Researcher: The target is the molybdopterin synthase sulfur carrier subunit from Flavobacterium: MTIQIFGNLNDVVNKPFAVTYPVSVGAFKAILLQHFPELRSMSFQIAIDRQMNEDETLLLTENNEIALLPPFSGG

The starting antibody Fv, with each chain numbered sequentially, is: VH: EVQLVESGGGLVQPGRSLRLSCAASGFTGSRTYRHWVRQVPGKGLEWVSGIDVKLGFVGYVKSVKGRFTISRDNAKNSLYLQMNSLRAEDTALYYCVKEDYDEETGRLSASWGQGTLVTVSS VL: DIQMTQSPSTLSASVGDRVTITCRASQSVYDELAWYQQKPGKAPKFLIYKASNLDRGTPSRFSGSGDGTEFSLTISSLQPDDFATYYCLESESSEPTFGQGTKVEIK

The predicted pose of the binder on its target:
Amino acid sequence: MTIQIFGNLNDVVNKPFAVTYPVSVGAFKAILLQHFPELRSMSFQIAIDRQMNEDETLLLTENNEIALLPPFSGG
Amino acid sequence: EVQLVESGGGLVQPGRSLRLSCAASGFTGSRTYRHWVRQVPGKGLEWVSGIDVKLGFVGYVKSVKGRFTISRDNAKNSLYLQMNSLRAEDTALYYCVKEDYDEETGRLSASWGQGTLVTVSS
Amino acid sequence: DIQMTQSPSTLSASVGDRVTITCRASQSVYDELAWYQQKPGKAPKFLIYKASNLDRGTPSRFSGSGDGTEFSLTISSLQPDDFATYYCLESESSEPTFGQGTKVEIK
Repeated sequence: MTIQIFGNLNDVVNKPFAVTYPVSVGAFKAILLQHFPELRSMSFQIAIDRQMNEDETLLLTENNEIALLPPFSGG
Repeated sequence: EVQLVESGGGLVQPGRSLRLSCAASGFTGSRTYRHWVRQVPGKGLEWVSGIDVKLGFVGYVKSVKGRFTISRDNAKNSLYLQMNSLRAEDTALYYCVKEDYDEETGRLSASWGQGTLVTVSS
Repeated sequence: DIQMTQSPSTLSASVGDRVTITCRASQSVYDELAWYQQKPGKAPKFLIYKASNLDRGTPSRFSGSGDGTEFSLTISSLQPDDFATYYCLESESSEPTFGQGTKVEIK
């Protein structure tokens, strides 16, 4: 399973990191911020299976497509 | 210049469906976002749904999730909103919006259509 | 969910006045804040993106400032064309949220 990184987020999320599934979206974000602390000061969104997601309790599995995106609307 | 033409609005009973369409011309950015925004006459604005045209990522406001579906036809440069299980609170003027982001300059532009009226009433 | 609160709800002003409208977010939206102008019977007009960048068609008397949770739109010298309702919009979240609007009226 590949986590897709878009736009300027590639400048920060620039090395592999391990995730054990299943995992909640909230826990996934915590792991991400541990590996890439610079993200705490950046605006980004998470899409699950090509749908933007705000539900941190949603459970992710190996079958989900995960994407990190700059803000959905630029302004 | 970007021009947006909405269609498909009308009067329908609760529980029924409508499909809104928006044809767009012009493309000026590296990334294009399309949105539906609604406004009850005399009231404020509410974002309803959006799509990243190139990559197909979609989003919805909570009140329409599971009932509305945004889609596009890139060949026709057209945006759609399928609205199922309509409720009285969905009554509004629905605008289609096109945002073009130029990654080289960082410049954002946004264009709005004239709106199409949806009335959901017994 | 992010709540956006504009103040004041209505503002009475005269041509030539300096006008400031504020927008407060319930949590940080970084600089992901836009401003729109809307006149009755018309679609909203895009004014400012990323808190402070003027859209190409926005007169230079408009300026935006702020980041995080507090944002302002200022009109340095109000003109007759500026009597309208103004909306802020946050786009930090995946469900962008408009403020409730500020109506700028002639005094």

Modeller: All structures and binding outcomes here are computed rather than measured.

Researcher: Heavy-chain Asp52 grazes target Phe72, and light-chain Ser93 makes a backbone hydrogen bond to target Gln45. Could Asp52Val/Ser93His cost the binder some grip?

Modeller: No, the predicted grip stays about the same, so the starting design remains the current lead. Val52 packs against Phe72 and His93 keeps the bond, probably because backbone bonding depends little on the side chain.

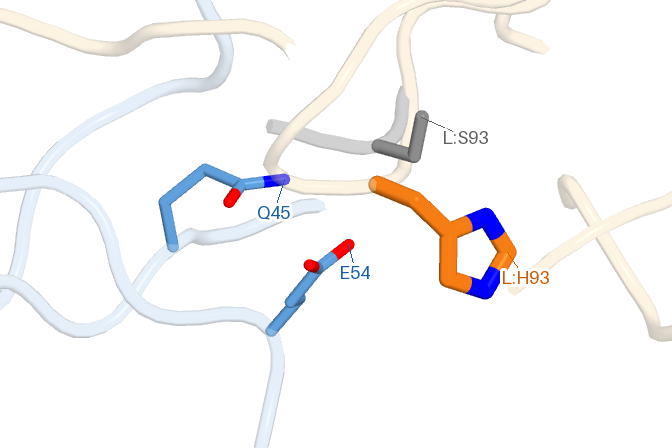
Light-chain Ser93His near target Gln45 and Glu54, with the old side chain gray, the new one orange and the target blue. Only one of the repeated predictions is pictured each time, with dashes for its possible hydrogen bonds; a bond that most other predictions lack is treated as absent in the text.

Researcher: Heavy-chain Gly50 brushes target Phe72, and light-chain Glu32 rests on target Pro71. With Gly50Arg/Glu32Asp, would binding suffer?

Modeller: Yes, predicted binding suffers badly, and the variant is dropped. No reliable pose emerges. Arginine may be too bulky for the glycine's space, though either change could be responsible.

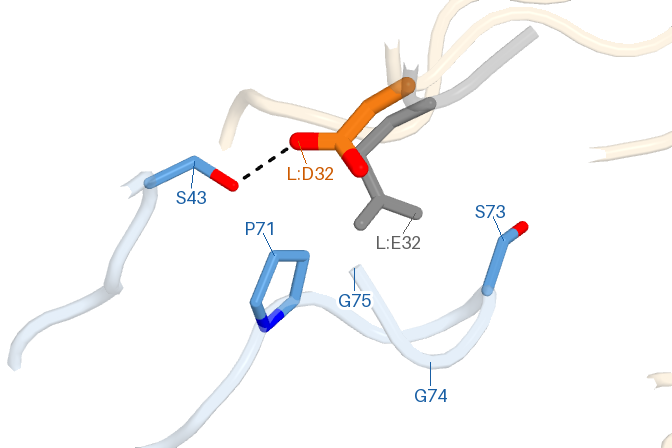
Light-chain Glu32Asp near target Ser43, Pro71 and Ser73 through Gly75.

Researcher: Light-chain Tyr30 hydrogen-bonds to the target's Arg40 backbone and lies against Ser41, Met42 and Ser43. How does Tyr30Arg/Glu32Arg, both light-chain, affect the favourability of binding?

Modeller: It goes up in the prediction, making this the current lead. Arg30 bonds to the target backbone from Arg40 through Met42, and to Ser43. Arg32 stays on Pro71 and reaches the Ser73 backbone. Arginine's long reach and hydrogen-bond donors probably suit these exposed carbonyls, though the pair shares the credit.

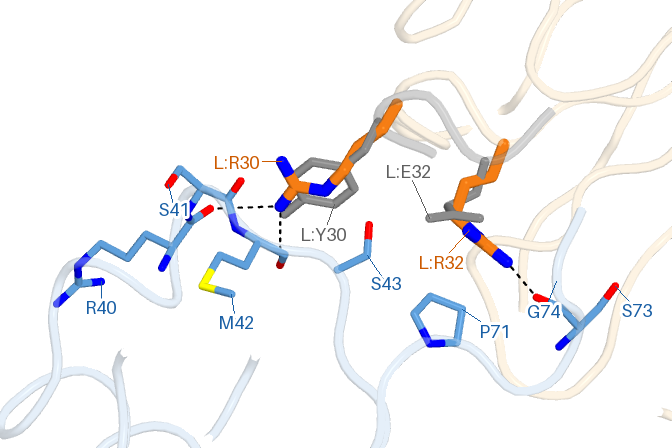
Light-chain Tyr30Arg/Glu32Arg with target Arg40 through Ser43, Pro71 and Ser73.

Researcher: Heavy-chain Leu55 contacts target Phe6 and bonds through its backbone to target Arg50. What's the verdict on heavy-chain Gly50Leu/Leu55Lys?

Modeller: Unfavourable: much weaker predicted binding, so the lead stands. Lys55 keeps those contacts and Leu50 meets target Phe72, but heavy-chain Trp47 loses that ring. Leucine may crowd Phe72, or lysine may sit poorly near the target's positive Arg50.

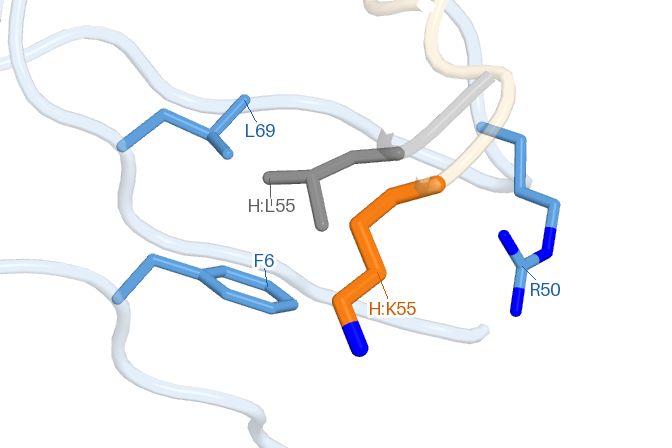
Heavy-chain Leu55Lys beside target Phe6, Arg50 and Leu69.

Researcher: Heavy-chain Glu99 hydrogen-bonds to target Ser73, while light-chain Pro96 has no steady contact. Could Glu99Val/Pro96Leu loosen the grip?

Modeller: No, the modelled grip tightens, and both changes join the current lead. Val99 packs against target Ser73 and Gly74, Leu96 reaches Phe72, and heavy-chain His35 gains a bond to the Ser73 backbone. Together they plausibly give the target's C-terminal tail a snugger, less charged lining.

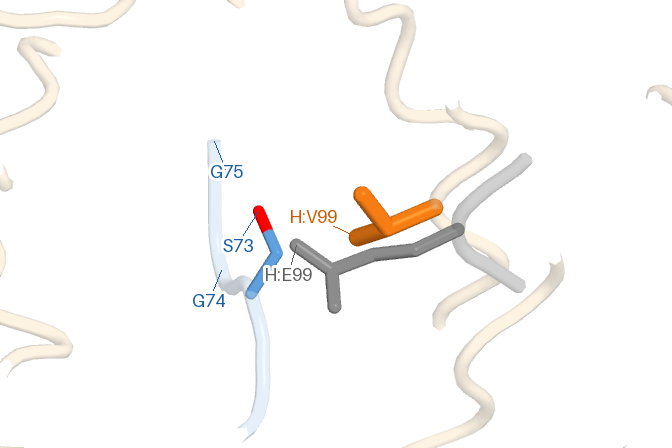
Heavy-chain Glu99Val beside target Ser73, Gly74 and Gly75.

Researcher: Heavy-chain Ile51 only skims target Phe72. Would binding suffer with Ile51Val?

Modeller: No, it is predicted to hold steady, and the lead keeps isoleucine. Valine skims the ring too, so the missing methyl group probably matters little.

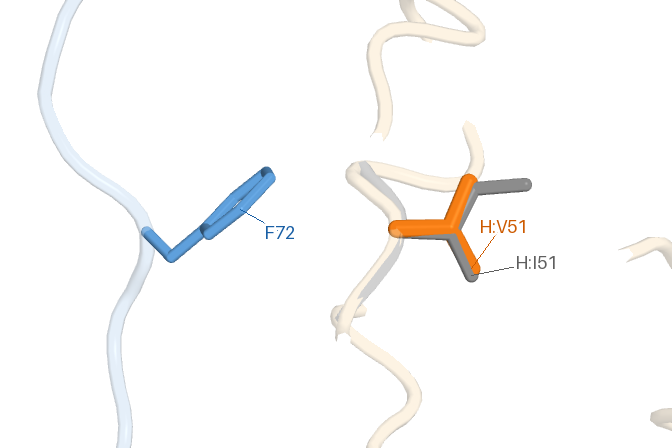
Heavy-chain Ile51Val near target Phe72.

Researcher: Heavy-chain Val99 sits on target Ser73 and Gly74, and light-chain Arg30 bonds to target Arg40, Met42 and Ser43. How does the reversion Val99Glu/Arg30Tyr affect binding?

Modeller: Computed favourability falls sharply, so neither reversion is kept. Glu99 bonds to the target's Gly75 backbone, but Tyr30 makes only glancing contact. The likely costs are arginine's lost bonds and a charge returning beside the tail, in unknown proportions.

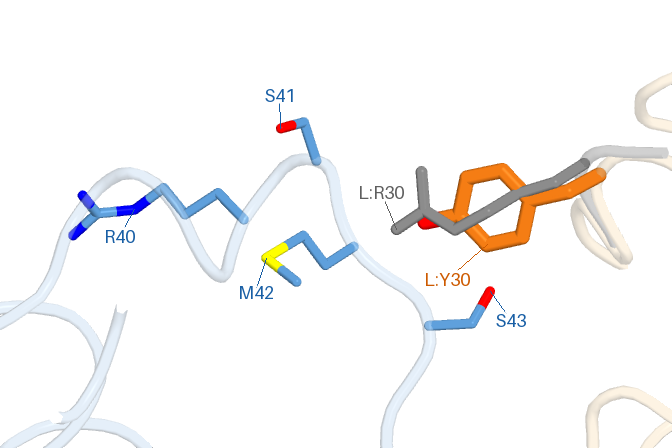
Light-chain Arg30Tyr beside target Arg40 through Ser43.

Researcher: Heavy-chain Val58 pairs backbone to backbone with target Arg50 and Met52 and touches Gln51. Light-chain Glu92 bonds to target Ser43 and, through its backbone, Gln45. What's the verdict on Val58Asn/Glu92Arg?

Modeller: Unfavourable: predicted binding is far weaker, and the lead is unchanged. There is no trustworthy pose to inspect. Asparagine favours strand geometry less than valine, and arginine cannot accept hydrogen bonds as glutamate does, so either anchor might be disrupted.

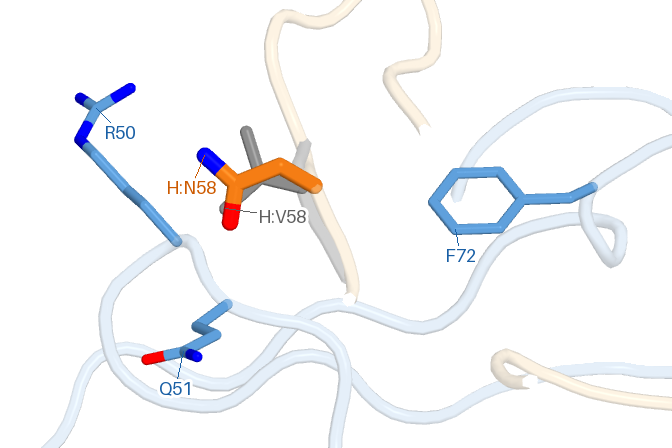
Heavy-chain Val58Asn near target Arg50, Gln51 and Phe72.

Researcher: Light-chain Ser93 now scarcely meets the target, while its neighbour Ser94 touches target Gln45 and bonds to Glu54 through side chain and backbone. Could Ser93Tyr/Ser94Leu cost some grip?

Modeller: Yes, the predicted grip loosens, and both serines stay. Tyr93 remains peripheral. Leu94 contacts target Met52, Asn53, Glu54 and Phe72 but loses the side-chain bond to Glu54, which the extra packing may not repay.

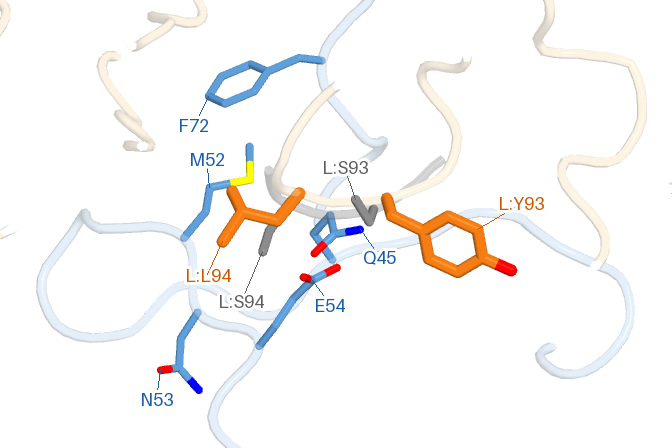
Light-chain Ser93Tyr/Ser94Leu near target Gln45, Met52, Asn53, Glu54 and Phe72.

Researcher: Heavy-chain Phe57 covers target Phe6, Ala47, Arg50, Ala67 and Leu69. If Phe57Ile were made, would binding suffer?

Modeller: No, predicted binding improves, giving a new current lead. Ile57 gives up Phe6 and Ala67, keeps the rest and adds target Met52, while heavy-chain Leu55 reaches Leu69. A compact, branched side chain seems to fit this largely hydrophobic patch better than a flat ring.

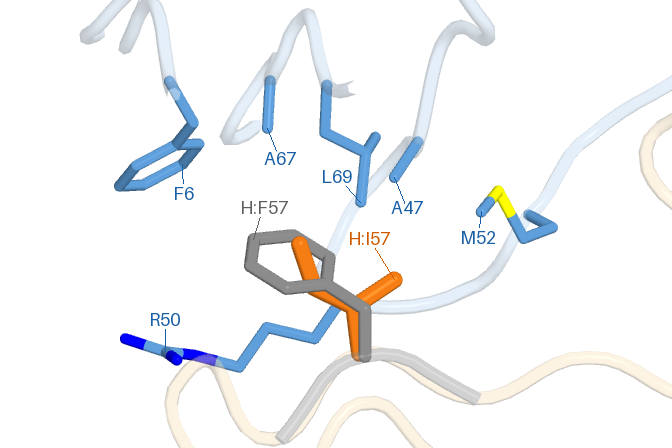
Heavy-chain Phe57Ile among target Phe6, Ala47, Arg50, Met52, Ala67 and Leu69.

Researcher: With heavy-chain Ile57 on that patch and light-chain Ser93 grazing target Gln45 and Pro71, how does Ile57Glu/Ser93Asn affect favourability?

Modeller: It drops steeply in the prediction, and the lead stands. The pose is too uncertain to read. I suspect the cost of burying glutamate among nonpolar residues, although the asparagine could contribute.

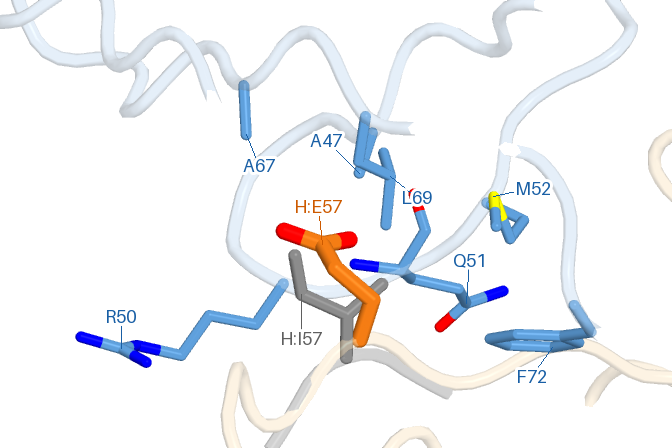
Heavy-chain Ile57Glu laid onto the earlier design's pose, near target Ala47, Arg50, Met52 and Leu69.

Researcher: Light-chain Ser94 bonds to target Glu54, and light-chain Leu96 leans on target Phe72. What's the verdict on Ser94Gln/Leu96Glu?

Modeller: Unfavourable: much weaker modelled binding, so it is set aside. Gln94 bonds to Glu54 only through its backbone, and Glu96 trades Phe72 for a bond to the target's Gly74 backbone. Losing both serine's hydroxyl and leucine's nonpolar contact probably outweighs that gain.

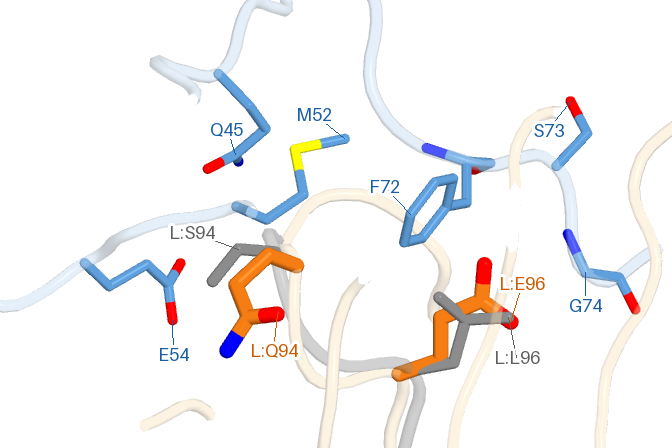
Light-chain Ser94Gln/Leu96Glu near target Gln45, Met52, Glu54 and Phe72 through Gly74.

Researcher: Heavy-chain Tyr101 has no consistent target contact. Could Tyr101Leu weaken the grip?

Modeller: No, the expected grip is about as before, and the lead keeps tyrosine. Leucine makes no steady contact either, presumably because the position lies outside the interface.

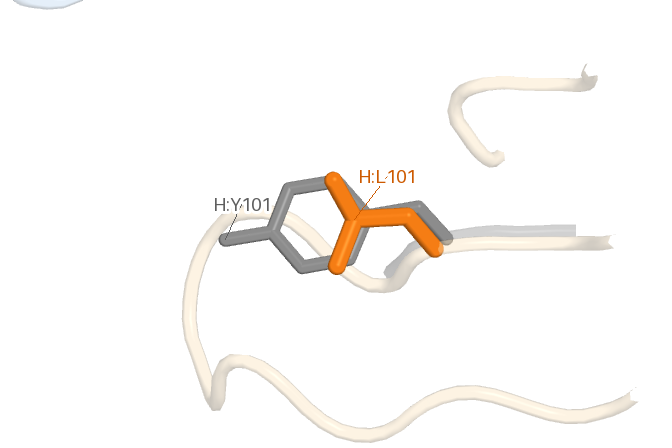
Heavy-chain Tyr101Leu, with no target residue close enough to draw.

Researcher: Heavy-chain Tyr33 packs against target Phe72 and Ser73, and heavy-chain Asp52 now meets Phe72 too. Would binding suffer with Tyr33Ile/Asp52Thr?

Modeller: Yes, the predicted loss is large, and the lead stays. Both new residues touch Phe72, but Ile33 misses Ser73 and heavy-chain His35 loses its bond there. Since valine at 52 is tolerated in an earlier pairing, the missing tyrosine ring is the likelier, though unproven, cause.

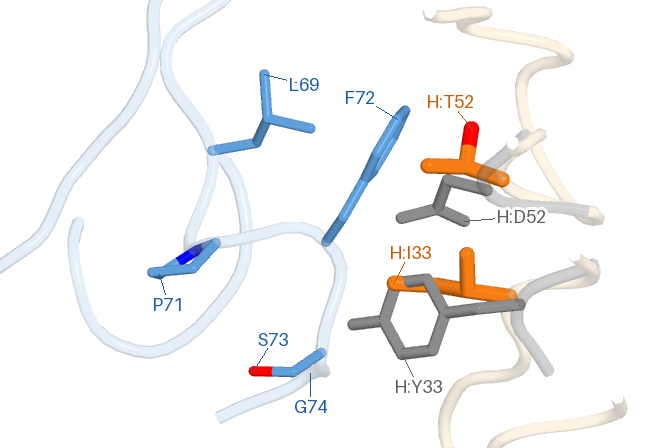
Heavy-chain Tyr33Ile/Asp52Thr near target Leu69 and Pro71 through Gly74.

Researcher: Heavy-chain Ile51 grazes target Phe72, while light-chain Arg32 rests on target Pro71 and bonds to the Pro71 and Phe72 backbone. How does Ile51Trp/Arg32Glu affect favourability?

Modeller: The prediction goes down, so neither is kept. The pose shifts: Trp51 meets target Gln45, Met52 and Pro71, Glu32 bonds to Ser73, and heavy-chain Trp47 loses Phe72. Tryptophan's bulk may displace the target, and glutamate cannot donate to carbonyls as arginine does.

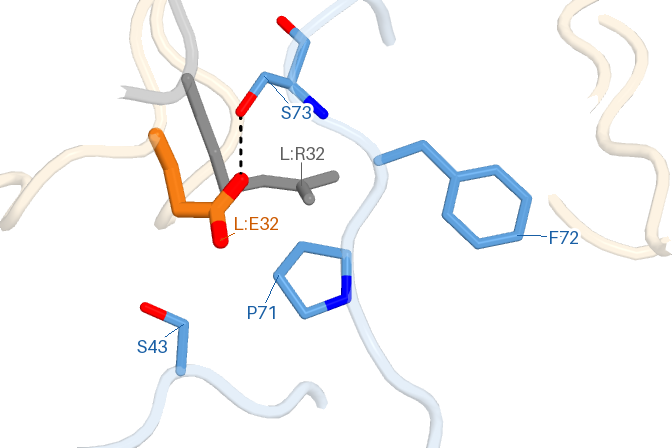
Light-chain Arg32Glu near target Ser43, Pro71, Phe72 and Ser73.

Researcher: Which design comes out best, and what does this target want?

Modeller: The best carries heavy-chain Phe57Ile/Glu99Val and light-chain Tyr30Arg/Glu32Arg/Pro96Leu, with a confidently modelled interface and far better predicted binding than the start: VH: EVQLVESGGGLVQPGRSLRLSCAASGFTGSRTYRHWVRQVPGKGLEWVSGIDVKLGIVGYVKSVKGRFTISRDNAKNSLYLQMNSLRAEDTALYYCVKVDYDEETGRLSASWGQGTLVTVSS VL: DIQMTQSPSTLSASVGDRVTITCRASQSVRDRLAWYQQKPGKAPKFLIYKASNLDRGTPSRFSGSGDGTEFSLTISSLQPDDFATYYCLESESSELTFGQGTKVEIK

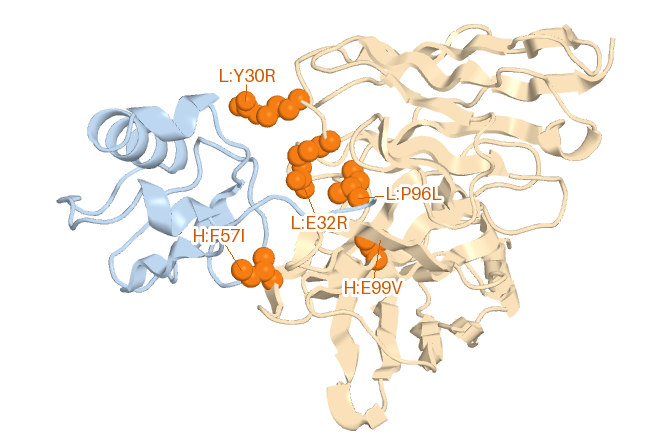
The final complex, with the target pale blue, the binder pale orange and side chains that differ from the start as orange spheres.

Modeller: The predictions favour enclosing the target's Phe72-to-Gly75 tail with aromatic heavy-chain Tyr33 and Trp47, nonpolar heavy-chain Val99 and light-chain Leu96, and a hydrogen bond from heavy-chain His35. They favour arginines at light-chain 30 and 32 for the target backbone around Arg40 and Pro71. The target's Ala47, Met52 and Leu69 patch prefers a branched hydrophobe at heavy-chain 57, the only gain traced to a single change.

They also favour keeping heavy-chain Leu55 and strand-pairing Val58, plus light-chain Glu92 and Ser94 for their bonds to target Ser43 and Glu54. The changes to avoid, all judged from paired variants, are bulk at heavy-chain 50 or 51 and acidic side chains at heavy-chain 57 or 99 and light-chain 32 or 96.